Side-chain choices in a minibinder for a bacterial acetyltransferase

Our target is a bacterial GCN5-related N-acetyltransferase, or possibly one domain of it. The site is a helical surface with exposed aromatic and aliphatic side chains, bordered by loops that offer charged groups and backbone hydrogen bonds.

Here is the target: MNIRTIRACELWQRTGAYYVRIQGMSKQHGITLRQEFDEHDTPDTDYILLTDDDFPVATCRFYPLSEDSAMIGRVVVLPEYRGKGLGRIVMDEAEKWLSEKGFSSAVIEARDVCVGFYRKLGYNITDDTPVYGGTFTCIRMEKELNKLN

And here is the starting design, a helical minibinder of 81 residues: MEKLSEEEENEVLIEVFEDFFKGVHGFFSSPKGKNASPEKRERVFDYLVKRAEKKMDEEGVSPDNKDILLKFFERLRARVN

Predicted starting complex, target first:
């Protein structure tokens, strides 16, 4: 296993992020491409891509919410690569990149089963009112981004 | 002409996108693609989009879903060059 972390800028890297998202959602009933690829997937959206010997295996995206905060979402690790710490690697790189861009906080909307994962990464619940209407019930969590040297 | 169920149509769309990704990766991540002229890169991208459209037509993908996926591929064009 030879994991490489990429800030996706080239066509194949961005297409690789979308490939991981499609593979990660392919077994969920009722999820369509319209629901998966929303208005936040633009030419200007930033993606983290993890590859194993150039094969895409994990990703996330982020986009600004304000001058100071950004949403990290669509965190996906391929099933064959789960339980190997890749989700932490994806989130760590996204947070570093956000800090470099001048953001002071990162926001996520976590499914209940994922709250523990994000707490271990330093995220805290800031609004425990569940978000309904999509495929999932989610809870908003946030993390202050510190300057990294 | 038999209409696809929602699940059958989603499977086709996933296959179309997988084939599209493999084509993009196979060319654009390679030295051949990296060294190709801007015009060649556009021609290859156009070919991959047309191939995806042909498969959607052959499999009977709905006009709505076809339009969504083709528009999404066009968003990726910004990164061809």
């Amino acid at each position: 296993m030879n994991i490489r972390t990429i800030r996706a800028c080239e066509l194949w890297q961005r297409t690789g992020a979308y490939y991981v998202r499609i593979q990660g959602m392919s077994k969920q009933h009722g999820i369509t491409l319209r629901q998966e690829f929303d208005e936040h997937d633009t030419p200007d959206t930033d993606y983290i891509l993890l590859t194993d010997d150039d094969f895409p295996v994990a990703t996330c995206r982020f986009y600004p919410l304000s001058e100071d905060s950004a949403m990290i979402g669509r965190v996906v690790v391929l099933p064959e690569y789960r339980g190997k710490g890749l989700g932490r690697i994806v989130m760590d790189e996204a947070e570093k990149w956000l800090s470099e861009k001048g953001f002071s906080s990162a926001v996520i909307e976590a499914r209940d089963v994922c709250v523990g994962f994000y707490r271990k990464l330093g995220y805290n619940i800031t609004d425990d009112t569940p978000v309904y209407g999509g495929t999932f019930t989610c809870i908003r969590m946030e993390k202050e981004l510190n300057k990294l040297n | 002409m038999e209409k696809l169920s929602e699940e059958e149509e989603n499977e086709v769309l996933i296959e179309v996108f997988e084939d599209f990704f493999k084509g993009v990766h196979g060319f654009f991540s390679s030295p051949k693609g990296k060294n190709a002229s801007p015009e060649k890169r556009e021609r290859v991208f156009d070919y991959l989009v047309k191939r995806a459209e042909k498969k959607m037509d052959e499999e009977g993908v709905s006009p709505d879903n076809k339009d969504i996926l083709l528009k999404f591929f066009e968003r990726l064009r910004a990164r061809v060059n």

Every structure and outcome here is computed rather than measured, with each change judged by how a model rates the predicted interface. The binder meets the site mainly through helix 1, helix 4 and the loop after helix 4. Each variant is made from the running best and compared with it.

We begin on helix 1 with F21->D, which comes out far behind in the prediction. The phenylalanine lies against target T15, G16, Y19 and P56, whereas with aspartate the binder cannot be placed with confidence. A likely reason is the cost of burying a charge on this uncharged patch.

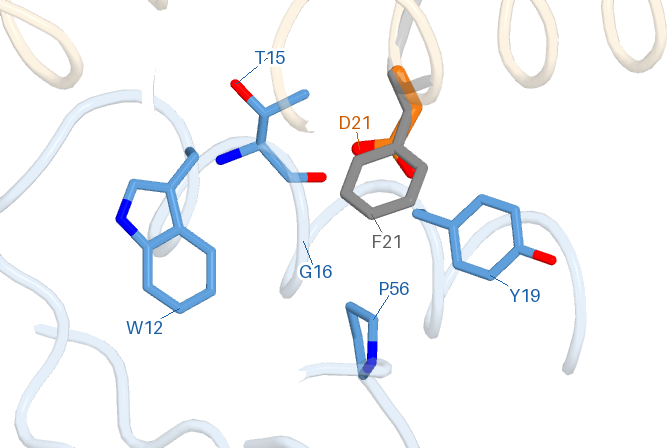
F21->D laid onto the earlier pose near target T15, G16, Y19 and P56, with the old side chain gray, the new one orange and target residues blue. Only one of the repeated predictions is pictured each time, with dashes for its possible hydrogen bonds; only those that persist from model to model count as bonds in the text.

One turn along, V24->Y also lands far behind. Valine nestles among target L11, W12 and T15, and the tyrosine variant yields no reliable pose. The space is probably too tight for a ring.

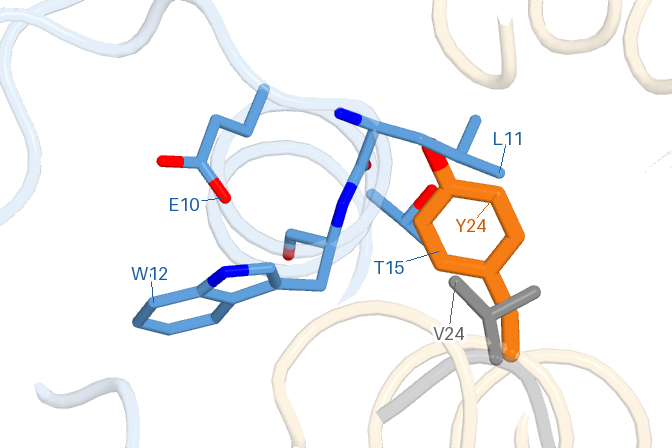
V24->Y laid onto the earlier pose beside target L11, W12 and T15.

With N10->F, earlier in helix 1, the design comes out behind. Asparagine only grazes target I31 and T32, while phenylalanine rests on target M25. Helix 4 gains some packing, but binder E18 and H25 lose their hydrogen bonds to target Q23 and the D54 backbone, which may outweigh that gain.

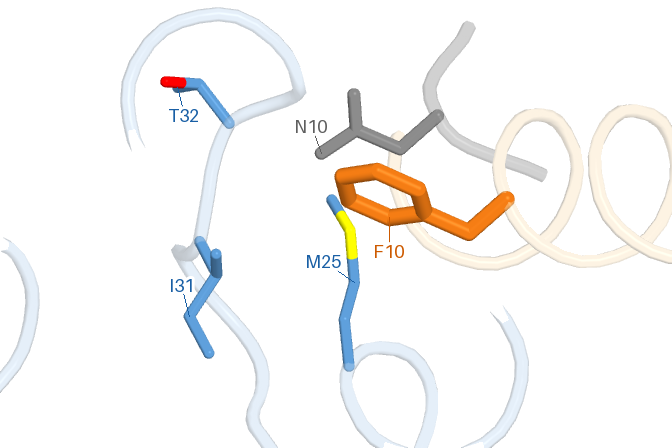
N10->F with target M25, I31 and T32.

On helix 4, I68->F comes out far ahead in the prediction. Isoleucine touches only target R34. The ring covers both L33 and R34, and the backbone of binder D64 gains a hydrogen bond to that arginine. A broad, flat side chain plausibly suits the surface formed by a leucine and an arginine's long stem. This variant becomes the running best.

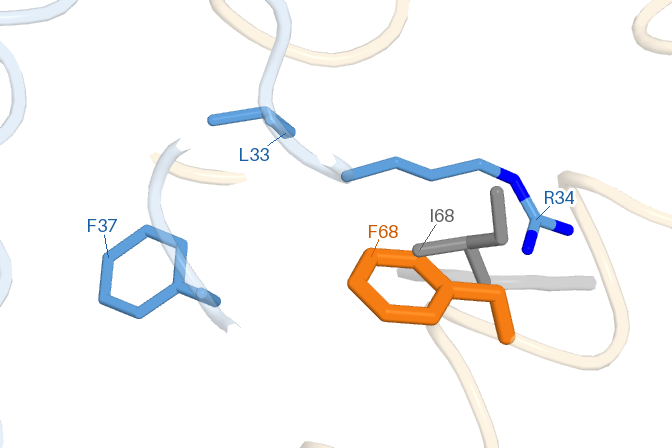
I68->F beside target L33, R34 and F37.

The pair F21->N/F72->Y falls far behind. In the running best, binder F21 touches target T15, Y18, Y19 and I22, and asparagine keeps only T15. On helix 4, tyrosine retains the old ring's contacts with target Y18 and F37 and adds D41. Lost nonpolar packing or an awkwardly placed hydroxyl could be responsible, and we cannot separate them.

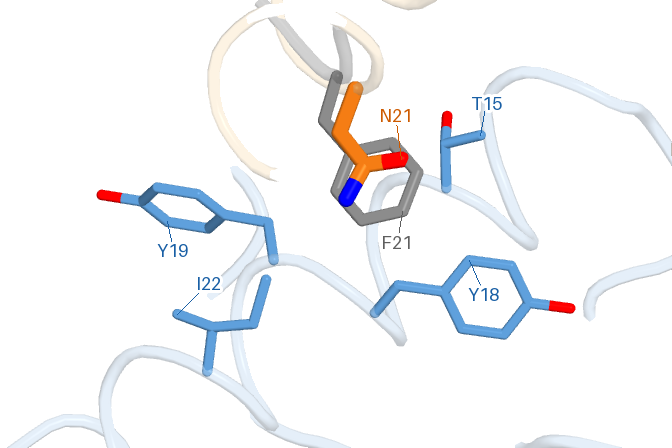
F21->N among target T15, Y18, Y19 and I22.

F68->Y comes out about level. The tyrosine stays on target R34 and trades contact with L33 for a hydrogen bond to the F37 backbone, while binder L69 picks up target L33. Either ring seems to serve here, and the running best keeps phenylalanine.

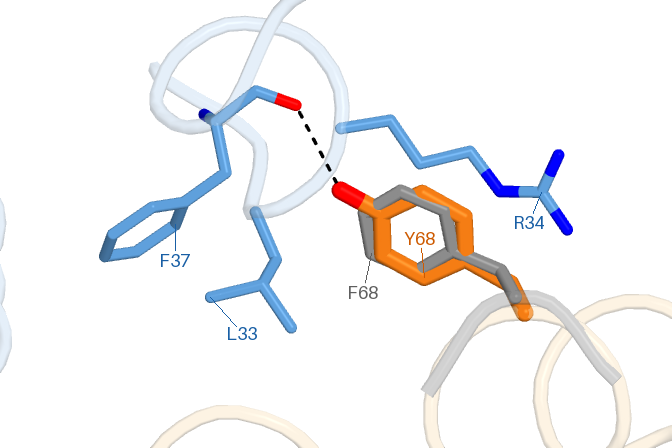
F68->Y with target L33, R34 and F37.

Further along helix 4, the prediction puts L76->W behind. Leucine sits against target L11 and Y18, and tryptophan keeps both while reaching R14. The contacts alone do not explain the setback, although the bulky indole may crowd this spot.

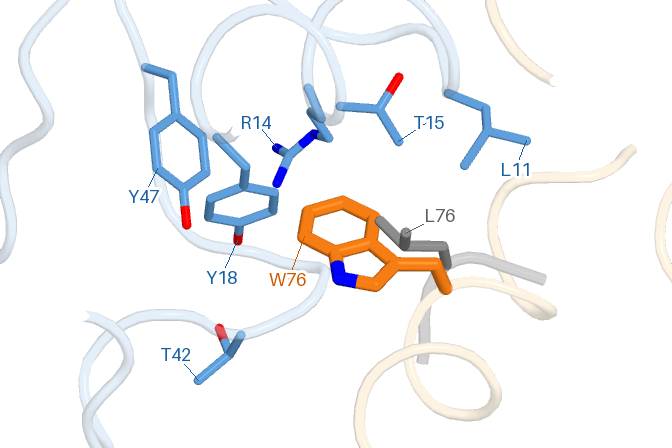
L76->W near target L11, R14, T15 and Y18.

Next is E18->N/R79->H, which comes out ahead. On helix 1, asparagine gives up glutamate's salt bridge to target K27, keeps the hydrogen bond to Q23 and settles against Y19. In the loop after helix 4, the old arginine sits close to the like charge of target R14. Histidine, mostly neutral, hydrogen bonds to R14 instead, while still touching target L11 and bonding to the P43 backbone. Relief of repulsion is an attractive explanation, but neither substitution is tested alone. Both are carried forward.

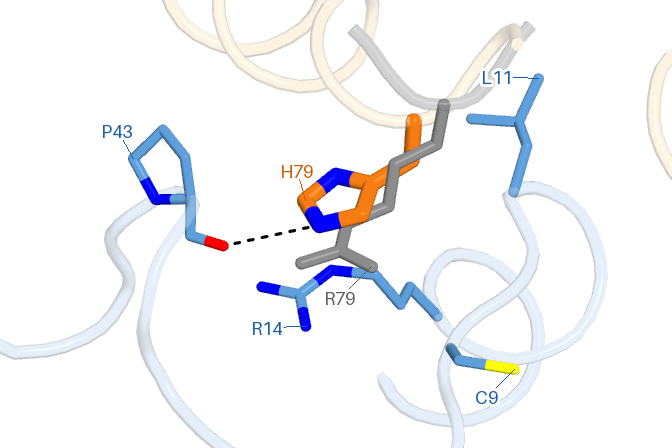
R79->H with target C9, L11, R14 and P43.

From this new running best, N18->H drops behind. Histidine still leans on target Y19 but loses the hydrogen bond to Q23. Its ring may simply fit between those residues less comfortably than the small amide does.

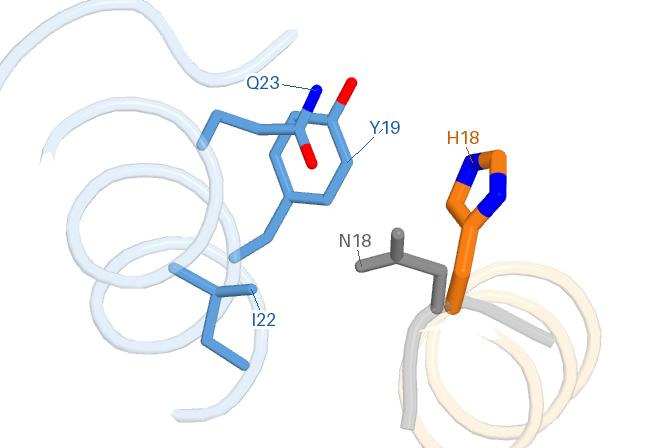
N18->H beside target Y19, I22 and Q23.

L76->F/V80->A likewise comes out behind in the prediction. Phenylalanine adds target R14 to leucine's contacts with L11, T15 and Y18, while binder position 80, in the loop, only brushes target L11 before and after. The result echoes the tryptophan at 76 and suggests that rings fit poorly there, though the alanine may contribute.

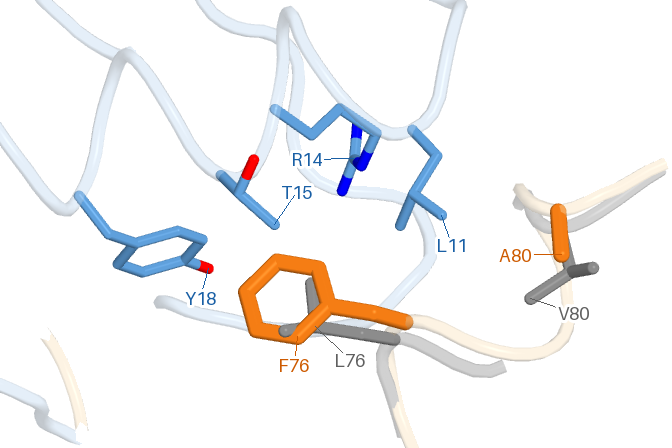
L76->F/V80->A with target L11, R14, T15 and Y18.

Back on helix 1, I14->L leaves the design behind the running best. Leucine extends the contact from target I22 to M25 and L33, yet binder N18 comes off target Y19 and binder L76 off target L11. Moving the side chain's branch point perhaps shifts how the whole binder sits.

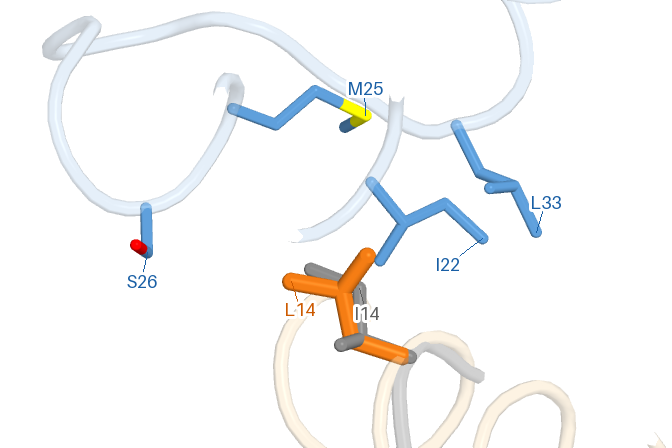
I14->L near target I22, M25 and L33.

For F68->D/H79->E, the predicted result is far behind. Each acid forms a salt bridge, aspartate with target R34 and glutamate with target R14. But the ring's packing on target L33 and R34 disappears, as do the hydrogen bonds from histidine to the target P43 backbone and from binder D64 to target R34. Salt bridges must compete with water, and these apparently cannot repay what the pair gives up.

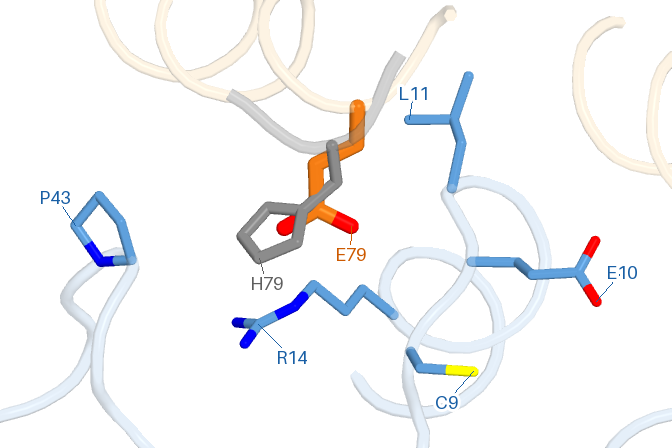
H79->E with target C9, L11, R14 and P43.

F28->L/V80->L comes out far behind as well. Leucine at 28, on helix 1, touches target L11 and W12 just as phenylalanine does, and leucine at 80 turns a glancing contact with target L11 into a fuller one. These contacts do not account for so large a drop, and either substitution could be the cause.

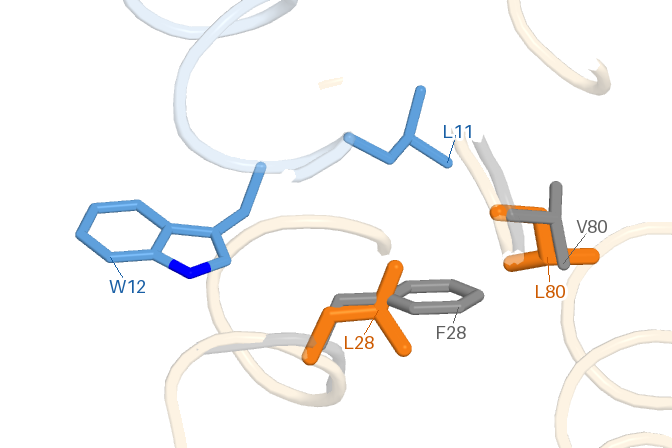
F28->L/V80->L beside target L11 and W12.

On helix 4, F72->L moves ahead in the prediction. Leucine keeps the ring's partners, target Y18 and F37. Elsewhere, binder R75 gains a hydrogen bond to the target D38 backbone, binder F20 meets target T15, and binder L76 exchanges target L11 for R14. The smaller side chain may let the helix settle more snugly. It joins the running best.

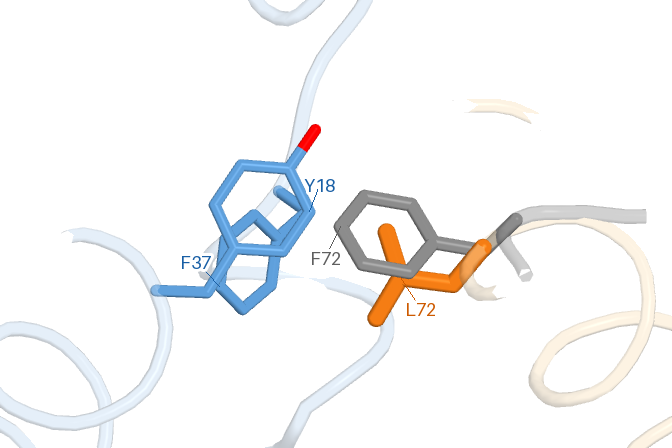
F72->L against target Y18 and F37.

F28->Y makes no appreciable difference to the prediction. Both rings lie on target L11 and W12, and new contacts from binder A78 to target P43 and binder V80 to target L11 bring no clear benefit. The hydroxyl appears tolerated, and phenylalanine stays.

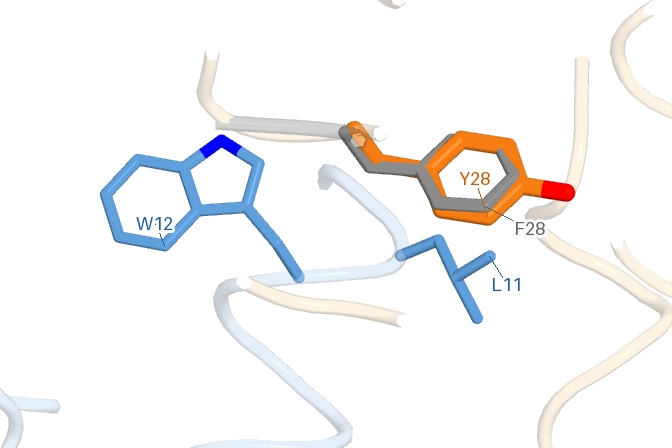
F28->Y with target L11 and W12.

N18->E/F21->T comes out roughly even with the running best. Glutamate touches target Y19 and I22 but lacks the hydrogen bond to Q23. Threonine keeps only target T15, surrendering the ring's contacts with G16, Y19, F55 and P56. Binder I14 and F17 now reach target L33, which may compensate. So in this combination neither that hydrogen bond nor the ring at 21 is indispensable. The pair is not carried forward.

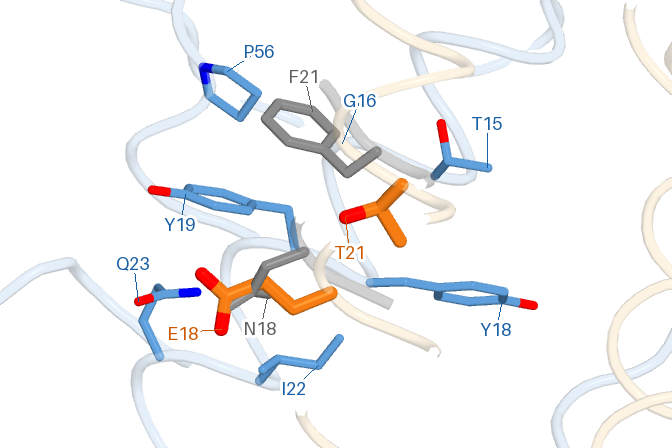
N18->E/F21->T among target T15, Y19, I22, Q23 and P56.

D64->T, on helix 4, is neither ahead nor behind. Threonine only skims target R34, and the hydrogen bonds to that arginine from the binder's backbone at 64 and from binder N65 both vanish. They seem to contribute little, perhaps because water can replace them. Aspartate remains.

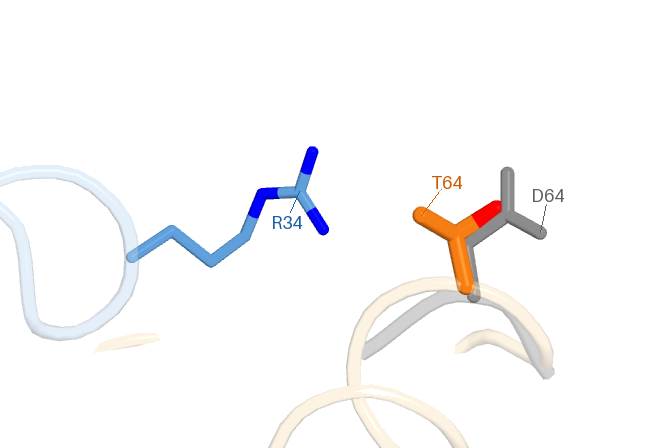
D64->T beside target R34.

The prediction places I14->Y/V24->F far behind. Tyrosine spreads from target I22 to S26, K27 and L33 and hydrogen bonds to the I31 backbone, while phenylalanine loses valine's contact with target W12. Binder N18 lets go of target Y19 and Q23, and binder N10 of the target L33 backbone. Crowding at 24 would agree with the earlier tyrosine there, but both substitutions add bulk and both may matter.

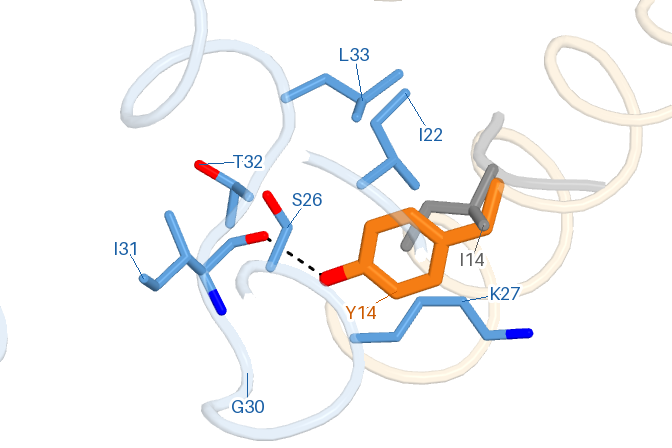
I14->Y with target I22, S26, K27, I31 and L33.

V24->A comes out about level. Where valine meets target L11, W12 and T15, alanine scarcely reaches T15, although binder K34 now touches target W12. This position appears to tolerate shrinking much better than growing. Valine is retained.

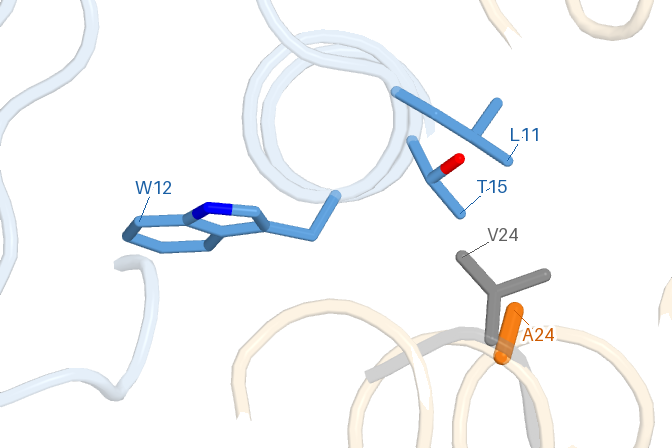
V24->A near target L11, W12 and T15.

The best design overall therefore carries E18->N/I68->F/F72->L/R79->H. It comes out far ahead of the start in the prediction, and its interface is modelled with confidence.

Here is its sequence: MEKLSEEEENEVLIEVFNDFFKGVHGFFSSPKGKNASPEKRERVFDYLVKRAEKKMDEEGVSPDNKDFLLKLFERLRAHVN

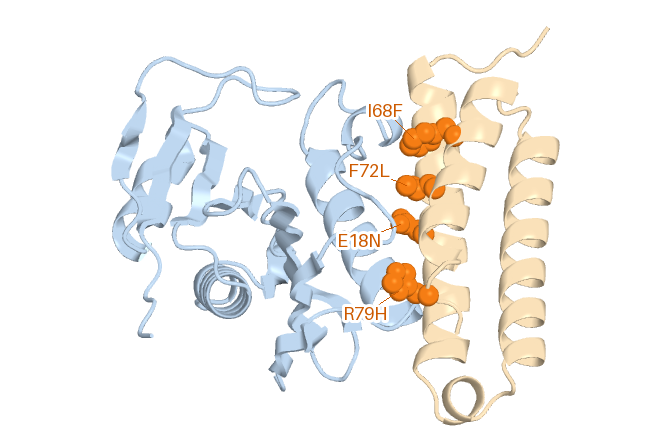
The whole final complex, with the target pale blue, the binder pale orange and the side chains that differ from the start as orange spheres.

So what does this target want from a binder? The predictions favor a largely nonpolar face on helix 1, where binder I14, F17, F20, F21, V24 and F28 cover the target helix from L11 to I22. Position 14 does best with isoleucine, position 24 with a small side chain, and position 28 with phenylalanine or tyrosine. Phenylalanine at 21 covers a broad patch, although threonine holds level when paired with glutamate at 18.

On helix 4, they favor an aromatic ring at 68 against target R34, the clearest single gain, and leucines at 72 and 76 around target Y18. Among the polar contacts, they prefer histidine at 79 beside target R14, together with asparagine at 18 near target Q23.

The predictions argue against aspartate at 21, rings at 24 or 76, phenylalanine at 10, histidine at 18, and acids at 68 and 79 together. They also caution against choosing a side chain just because it touches more of the target, since several that reach further come out behind, often with contacts lost elsewhere.